Mutating a minibinder against the head-to-tail stopper

The surface this binder covers on its target, the head-to-tail stopper, consists of an exposed strand edge, neighbouring strands and nearby loops. The structures and binding outcomes described here are all computed, with no measurements behind them.

Target: MPRFYTEQVQIVRPVKVSDKYNPDGEMLSWEGAQRLSVPFKVEVQPRTQYETDENGTRVATRTVWWLCTPRGKNLDVEPTDRIAHAGRDLDVVGEIKRWPAPEFESGVDHVELTLEYKNG

Starting binder: SLRRYLAAVNVTGYTEKDGEIEAHKVEKEYIVTAKDMYDVFEKAPALFFAGLDSGEYEQMKNAKRLEMWQLLKELDEEVN

Predicted complex (target, then binder):
Amino acid sequence: MPRFYTEQVQIVRPVKVSDKYNPDGEMLSWEGAQRLSVPFKVEVQPRTQYETDENGTRVATRTVWWLCTPRGKNLDVEPTDRIAHAGRDLDVVGEIKRWPAPEFESGVDHVELTLEYKNG
Amino acid sequence: SLRRYLAAVNVTGYTEKDGEIEAHKVEKEYIVTAKDMYDVFEKAPALFFAGLDSGEYEQMKNAKRLEMWQLLKELDEEVN
């Protein structure tokens, strides 16, 4: 599959605070979240799954945005982060996939993320 | 402001035949004038489905599930 590393993104890191009603847990505060620079461009592309309803109509049931780093580039992203892309913050969902490659200084061939954007 | 994008739309439709899953693939490419990649994402599906020929249409209408992958590339460097 072709790769288009054309997209500039930032990591949006929330402030983690103690939850006073659950002291063993943490709450996320997006007020004052850090916006961390990413010094390389990545690929960001959408995938949509459709199913057919009872009327024969195609219904979009899930959309994800795939992010992929260039070869040899690690991305310092955490599961609780968001990714800022083109004026939108996308949620990191699922597993952060870091594919090992000891031949690179980073130790990583590339990183893959699954992202979701929620309208409203 | 509007930008120009290449949108290569790849769709796989999954049908069942004799208890086996069959995959049918259709790829089409467009030049789309859009505000950003999200605007392209919203516009491209309609272009794809409206552009199917009769054979492609029959394959897609019989699929219970479709997976659409859009490969999007901005053709201009400037951000507007």
């Amino acid at each position: 599959m072709p790769r288009f590393y054309t997209e500039q993104v930032q990591i949006v890191r929330p402030v983690k605070v103690s939850d006073k009603y659950n002291p063993d847990g943490e709450m996320l505060s997006w007020e004052g979240a850090q916006r961390l620079s990413v010094p390389f461009k990545v690929e960001v592309q959408p995938r949509t799954q459709y199913e057919t309803d009872e009327n024969g109509t195609r219904v979009a049931t899930r959309t994800v945005w795939w992010l992929c780093t260039p070869r040899g580039k690690n991305l310092d992203v955490e599961p609780t982060d968001r990714i800022a892309h083109a004026g939108r913050d996308l949620d990191v969902v699922g597993e952060i996939k870091r594919w090992p490659a000891p031949e690179f200084e980073s130790g990583v061939d590339h990183v893959e993320l699954t992202l979701e954007y929620k309208n409203g | 402001s509007l930008r120009r994008y290449l949108a290569a739309v790849n769709v796989t439709g999954y049908t069942e035949k004799d208890g086996e899953i069959e995959a049918h693939k259709v790829e089409k490419e467009y030049i789309v004038t859009a505000k950003d990649m999200y605007d392209v994402f919203e516009k491209a599906p309609a272009l794809f489905f409206a552009g199917l020929d009769s054979g492609e249409y029959e394959q897609m209408k019989n699929a219970k599930r479709l997976e659409m992958w859009q490969l999007l590339k901005e053709l201009d460097e400037e951000v507007n």

Initially, the binder's third strand pairs with the target backbone between Gln45 and Thr52, while its helix lies against target Trp65. Each trial mutates the template, the best binder up to that point.

1. In this model, Y38D+L72Q appears to leave the binder far worse at binding. Binder Tyr38 lay against target Trp65, His85 and Arg88, hydrogen-bonding to His85, while binder Leu72 covered target Pro46. The variant cannot be placed reliably, perhaps because both replacements give up nonpolar surface.

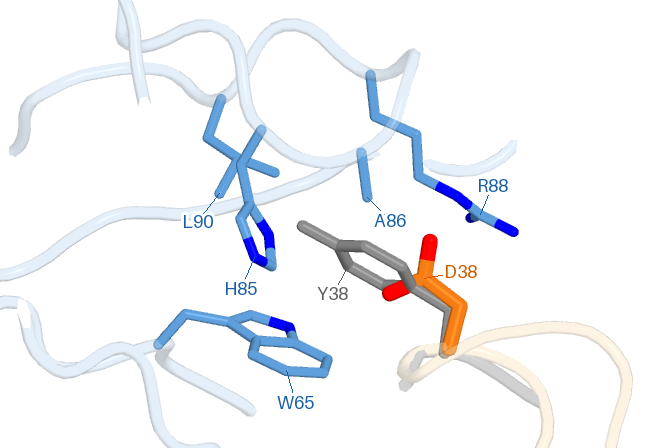
Y38D overlaid on the earlier pose near target Trp65, His85 and Arg88, with the old side chain gray, the new orange and target residues blue. Throughout, dashed lines are the polar contacts of just the one model drawn; the text counts only contacts that most of the models share.

2. In silico, the affinity of Y38W+F41P+M60L+W69F declines relative to the template. Binder Trp38 trades the bond to target His85 for one to the Ala86 backbone. Binder Phe41 touched target Pro46, Thr63 and Trp65; proline misses Thr63 and may strain the helix. Binder Leu60 and Phe69 lose target Arg58 and Trp66, respectively.

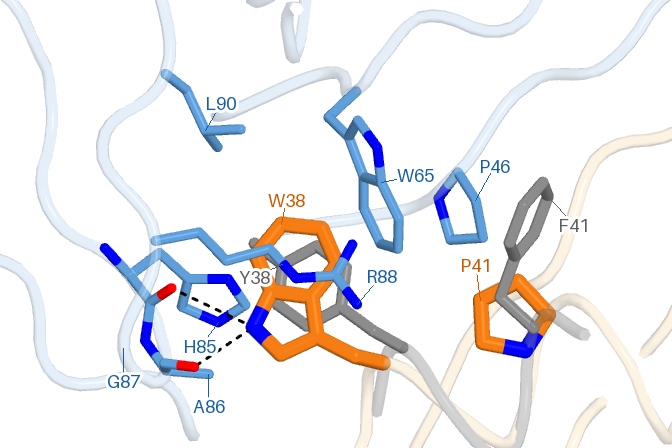
Y38W and F41P near target Pro46, Trp65 and Ala86.

3. Predicted engagement of the target wanes sharply with M60R+L71S, and no dependable pose emerges. Binder Leu71 rested against target Pro2, Phe4 and Gln45, a patch serine is probably too short to cover. Binder Met60 bonded through its backbone to target Arg58, which could repel an arginine.

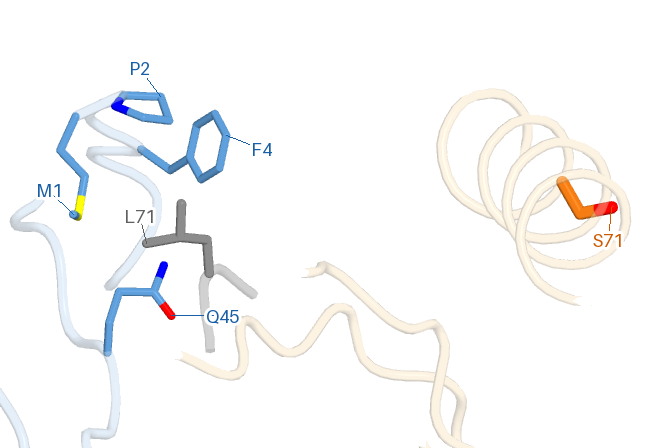
L71S overlaid on the earlier pose near target Pro2, Phe4 and Gln45.

4. E67D+L71K appears to make the modelled binder better at binding, and becomes the template. Binder Lys71 exchanges leucine's contacts for one with target Met1 and a salt bridge to Glu43. Binder Asp67, like the glutamate, only grazes the target. The new charge pair is the likelier explanation, although neither mutation is tested alone.

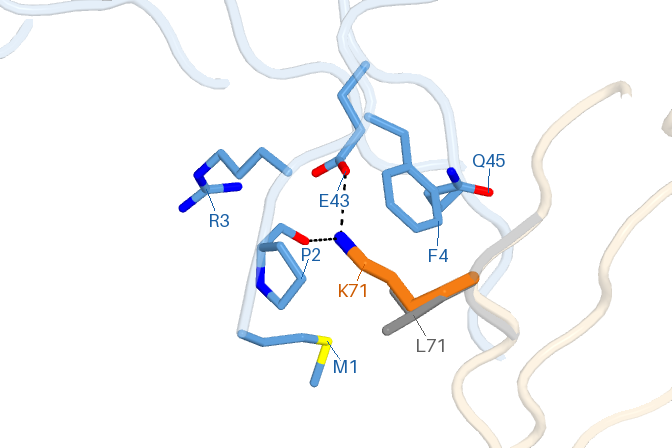
L71K near target Met1, Phe4 and Glu43.

5. Computed affinity falls below the template's with Y38F+F41I+K64P+L66F. Lacking a hydroxyl, binder Phe38 stays against target Trp65 but loses the hydrogen bonds to His85, a plausible cost. Binder Ile41 keeps phenylalanine's partners and adds target Thr48 and Tyr50, while binder Pro64 and Phe66 preserve strand pairing.

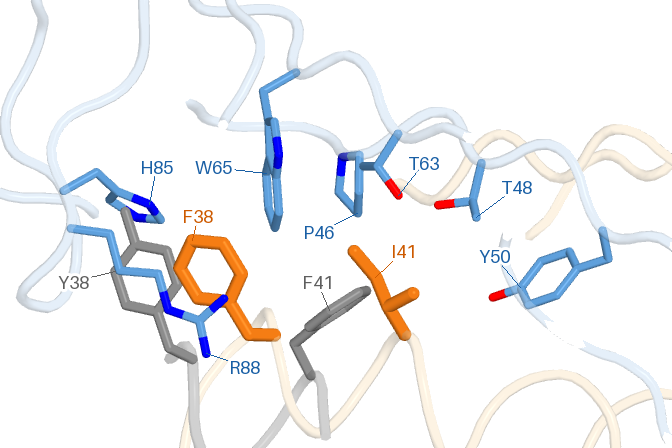
Y38F and F41I near target Thr48, Trp65 and His85.

6. With F41I+L66M, modelled engagement weakens. This time binder Ile41 misses target Thr63, and binder Met66 keeps its backbone pairing but loses leucine's side-chain contacts with target Tyr50 and Arg58. Binder Lys71 also loses its salt bridge, so the cost may be spread across the interface.

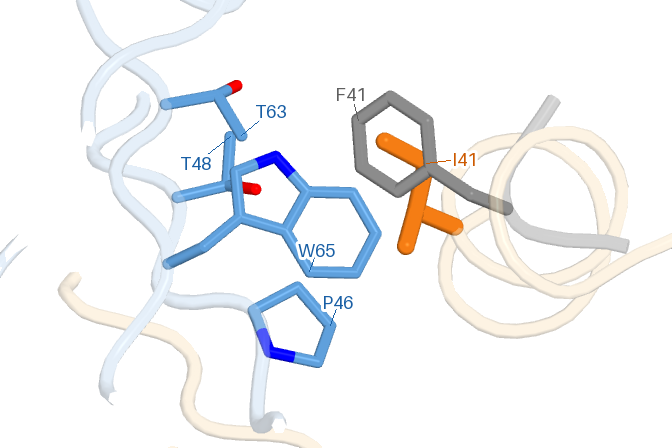
F41I near target Pro46, Thr63 and Trp65.

7. In this model, K71F+L72S binds much less well. Binder Phe71 reaches target Phe4 and Gln45 but cannot pair with the charge of Glu43. Binder Ser72 retains the backbone bond to target Gln45 yet leaves Pro46. Either loss could contribute.

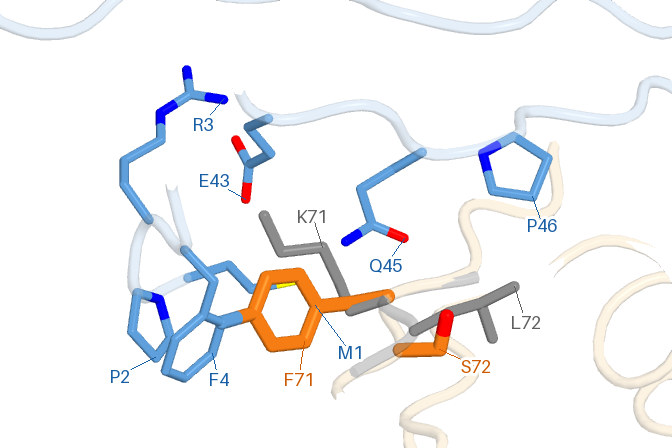
K71F and L72S near target Phe4, Glu43 and Pro46.

8. In silico, affinity drops steeply with Y38W+Q70V. Binder Trp38 again bonds to the target Ala86 backbone in place of His85, and nearby binder Phe41 loses target Thr63. Binder Val70 keeps glutamine's contacts with target Pro46, which points tentatively to the bulkier ring as the problem.

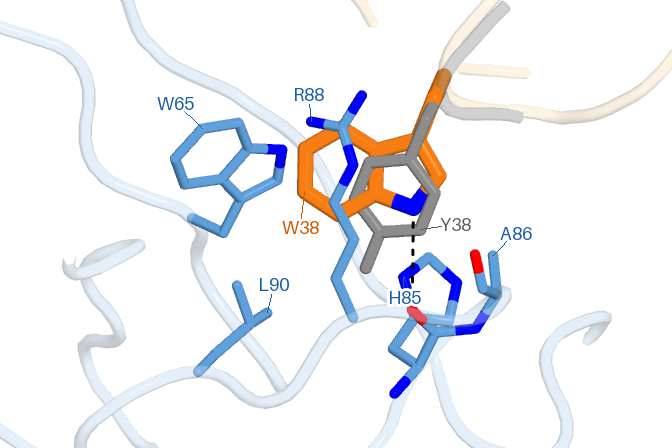
Y38W near target Trp65, His85 and Ala86.

9. Predicted engagement fades markedly with Y38R+F49Y, leaving no trustworthy pose. Arginine at binder position 38 would replace an aromatic ring with a positive charge near target Arg88. Binder Phe49 lay against target Arg58, and the effect of its added hydroxyl cannot be separated.

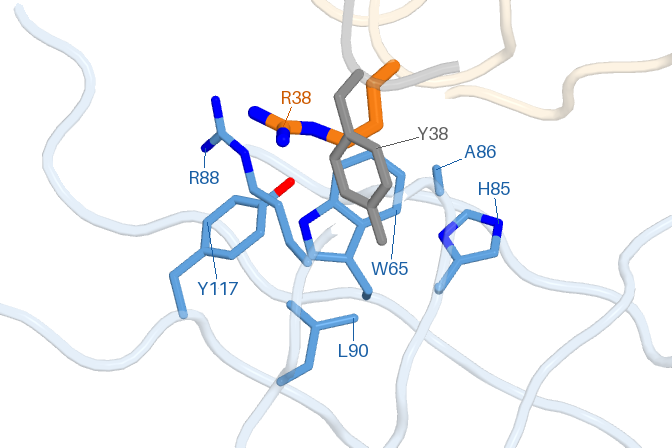
Y38R near target Trp65, His85 and Arg88.

10. Y38H+K64Y appears to leave the modelled binder far worse at binding. The pose shifts, and neither new residue holds a stable contact. Both the binder's Tyr38 interactions around target His85 and its Lys64 backbone pairing with target Thr52 disappear, obscuring which mutation is responsible.

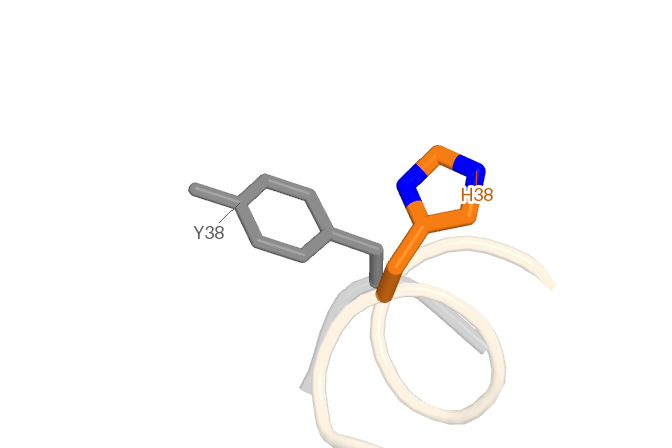
Y38H with the old binder overlaid on the new pose, and no target residue near enough to draw.

11. The computed affinity of Y38H+Y57G is well below the template's. Here binder His38 touches target Trp65 and Arg88 and hydrogen-bonds to His85 and Tyr117, but loses Ala86 and the His85 backbone. Binder Tyr57 only brushed target Arg58. The contacts scarcely explain so large a drop; glycine may loosen the binder's loop.

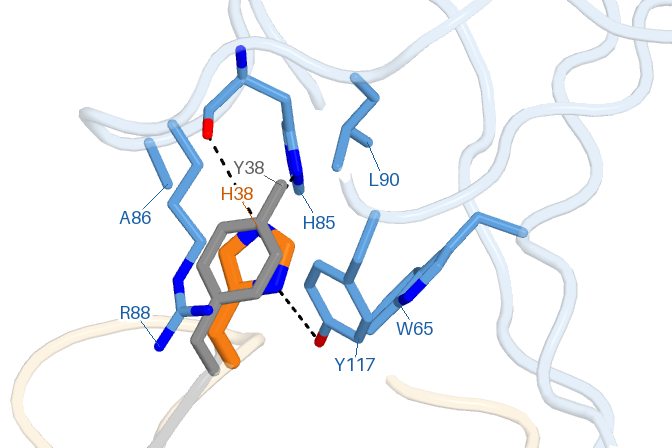
Y38H near target Trp65, His85 and Tyr117.

12. Modelled engagement wanes with R65T+L72Y. Binder Thr65 gives up arginine's contact with target Gln49. Binder Tyr72 still covers target Pro46 but loses the backbone bond to Gln45, suggesting that a large ring disturbs this end of the paired strand.

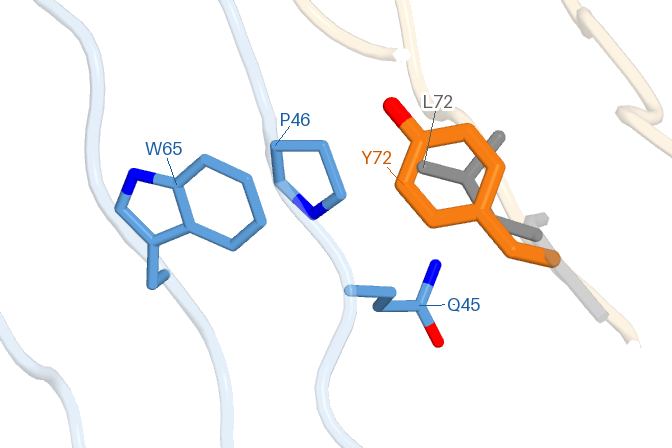
L72Y near target Gln45, Pro46 and Trp65.

13. In this model, A8I+Q70M improves binding, and the variant becomes the template. In the binder's first strand, Ile8 reaches target Met1 and Phe4, where alanine made no lasting contact. Binder Met70 keeps glutamine's contacts with target Pro46 using a less polar side chain. Both may bury more nonpolar surface. Elsewhere, binder Phe49 gains target Tyr50, and binder Asp53 forms a salt bridge with target Arg58.

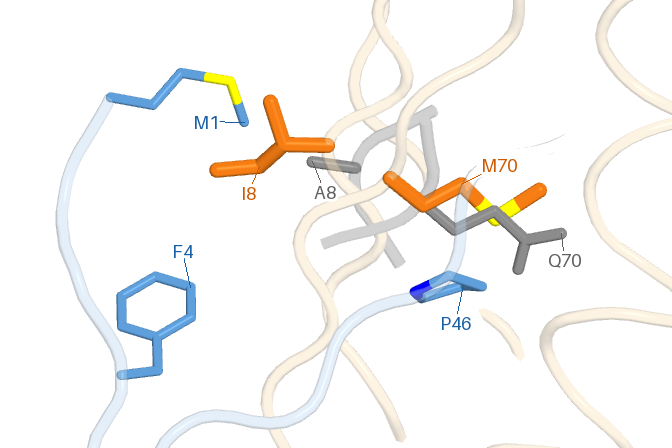
Q70M and A8I near target Met1, Phe4 and Pro46.

14. In silico, affinity declines greatly with F49Q+D53N. On the binder's helix, Gln49 loses the ring's contact with target Tyr50 and only skims Arg58, while neutral Asn53 cannot form the salt bridge. Together, these losses suggest that target Arg58 favors an aromatic face and a nearby negative charge.

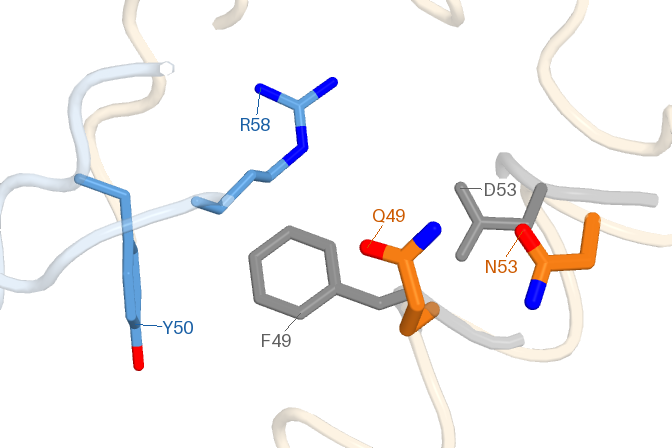
F49Q and D53N near target Tyr50 and Arg58.

15. Predicted engagement weakens greatly with M37Q+F41L+L52K+L66D. Binder Gln37 adds a hydrogen bond to target Glu7, but binder Leu41 loses target Thr48 and Thr63. Binder Lys52 brings a like charge close to target Arg58, and binder Asp66 keeps only backbone pairing with target Tyr50. Thinner packing and repulsion may outweigh the new bond.

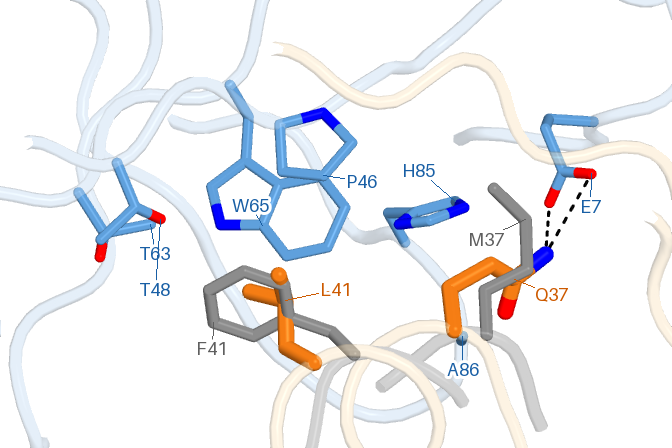
M37Q and F41L near target Glu7, Thr48 and Thr63.

16. I8K+L52A appears to leave the modelled binder worse at binding. Binder Lys8 loses isoleucine's hold on target Met1 and Phe4, while binder position 52 remains marginal to target Arg58. This fits a preference for a hydrophobic side chain at binder position 8.

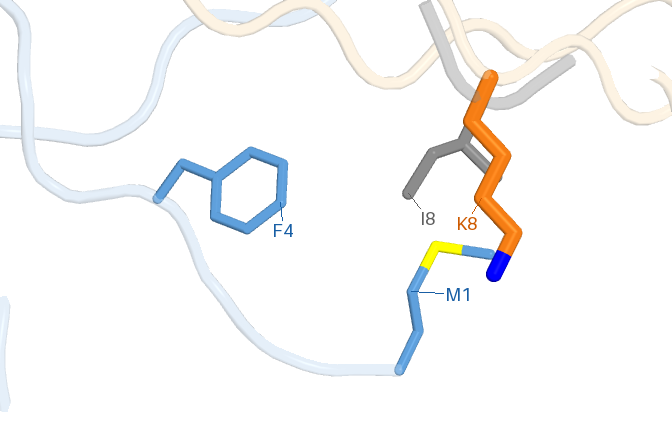
I8K near target Met1 and Phe4.

17. Computed affinity improves over the template with P45A+R65K+L66F+W69A, and all four are kept. Binder Phe66 adds side-chain contacts with target Tyr50 and Arg58, and binder Lys65 settles against target Glu51. Binder Ala69 loses target Met1 but keeps Arg47. Binder Ala45, like proline, hardly meets the target, though it may suit the helix better. No single mutation can be credited, and L66F also appeared in the weaker variant of trial 5.

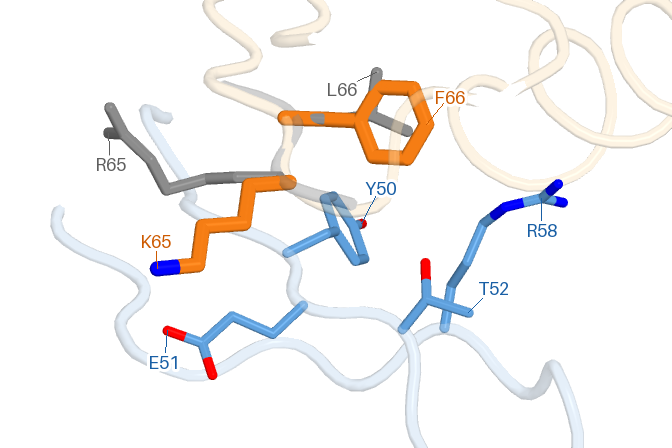
L66F and R65K near target Tyr50, Glu51 and Arg58.

This last variant is the best overall and is predicted to bind far better than the start. It carries A8I, P45A, R65K, L66F, E67D, W69A, Q70M and L71K, and in its modelled complex binder Asp67 also forms a salt bridge with target Arg47.

Final binder: SLRRYLAIVNVTGYTEKDGEIEAHKVEKEYIVTAKDMYDVFEKAAALFFAGLDSGEYEQMKNAKKFDMAMKLKELDEEVN

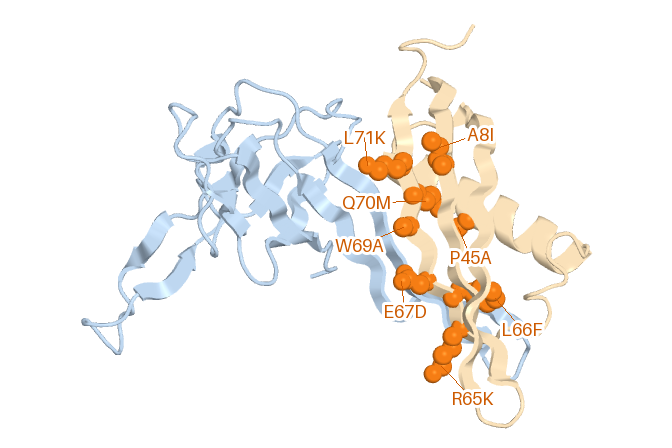
The final complex, with the target pale blue, the binder pale orange and side chains that differ from the start as orange spheres.

The predictions favor a binder strand that pairs with target Pro46, Thr48, Tyr50 and Thr52 through binder positions 70, 68, 66 and 64. Along it, they favor phenylalanine at 66 against target Tyr50 and Arg58, methionine at 70 and leucine at 72 over target Pro46, and lysine at 71 beside target Glu43. A hydrophobic residue at binder position 8 seems to suit the target's N-terminus, though that contact is not evident in the final complex.

On the binder's helix, they favor Tyr38, whose ring meets target Trp65 while its hydroxyl can bond to His85, and Phe41, which spans target Pro46, Thr48, Thr63 and Trp65. Binder Phe49 and Asp53 offer target Arg58 a ring and a countercharge. Because mutations always came in groups, these preferences are inferences, but the predictions argue against replacing those aromatics, putting small or polar residues at binder position 72, or bringing positive charge near target Arg58 or Arg88.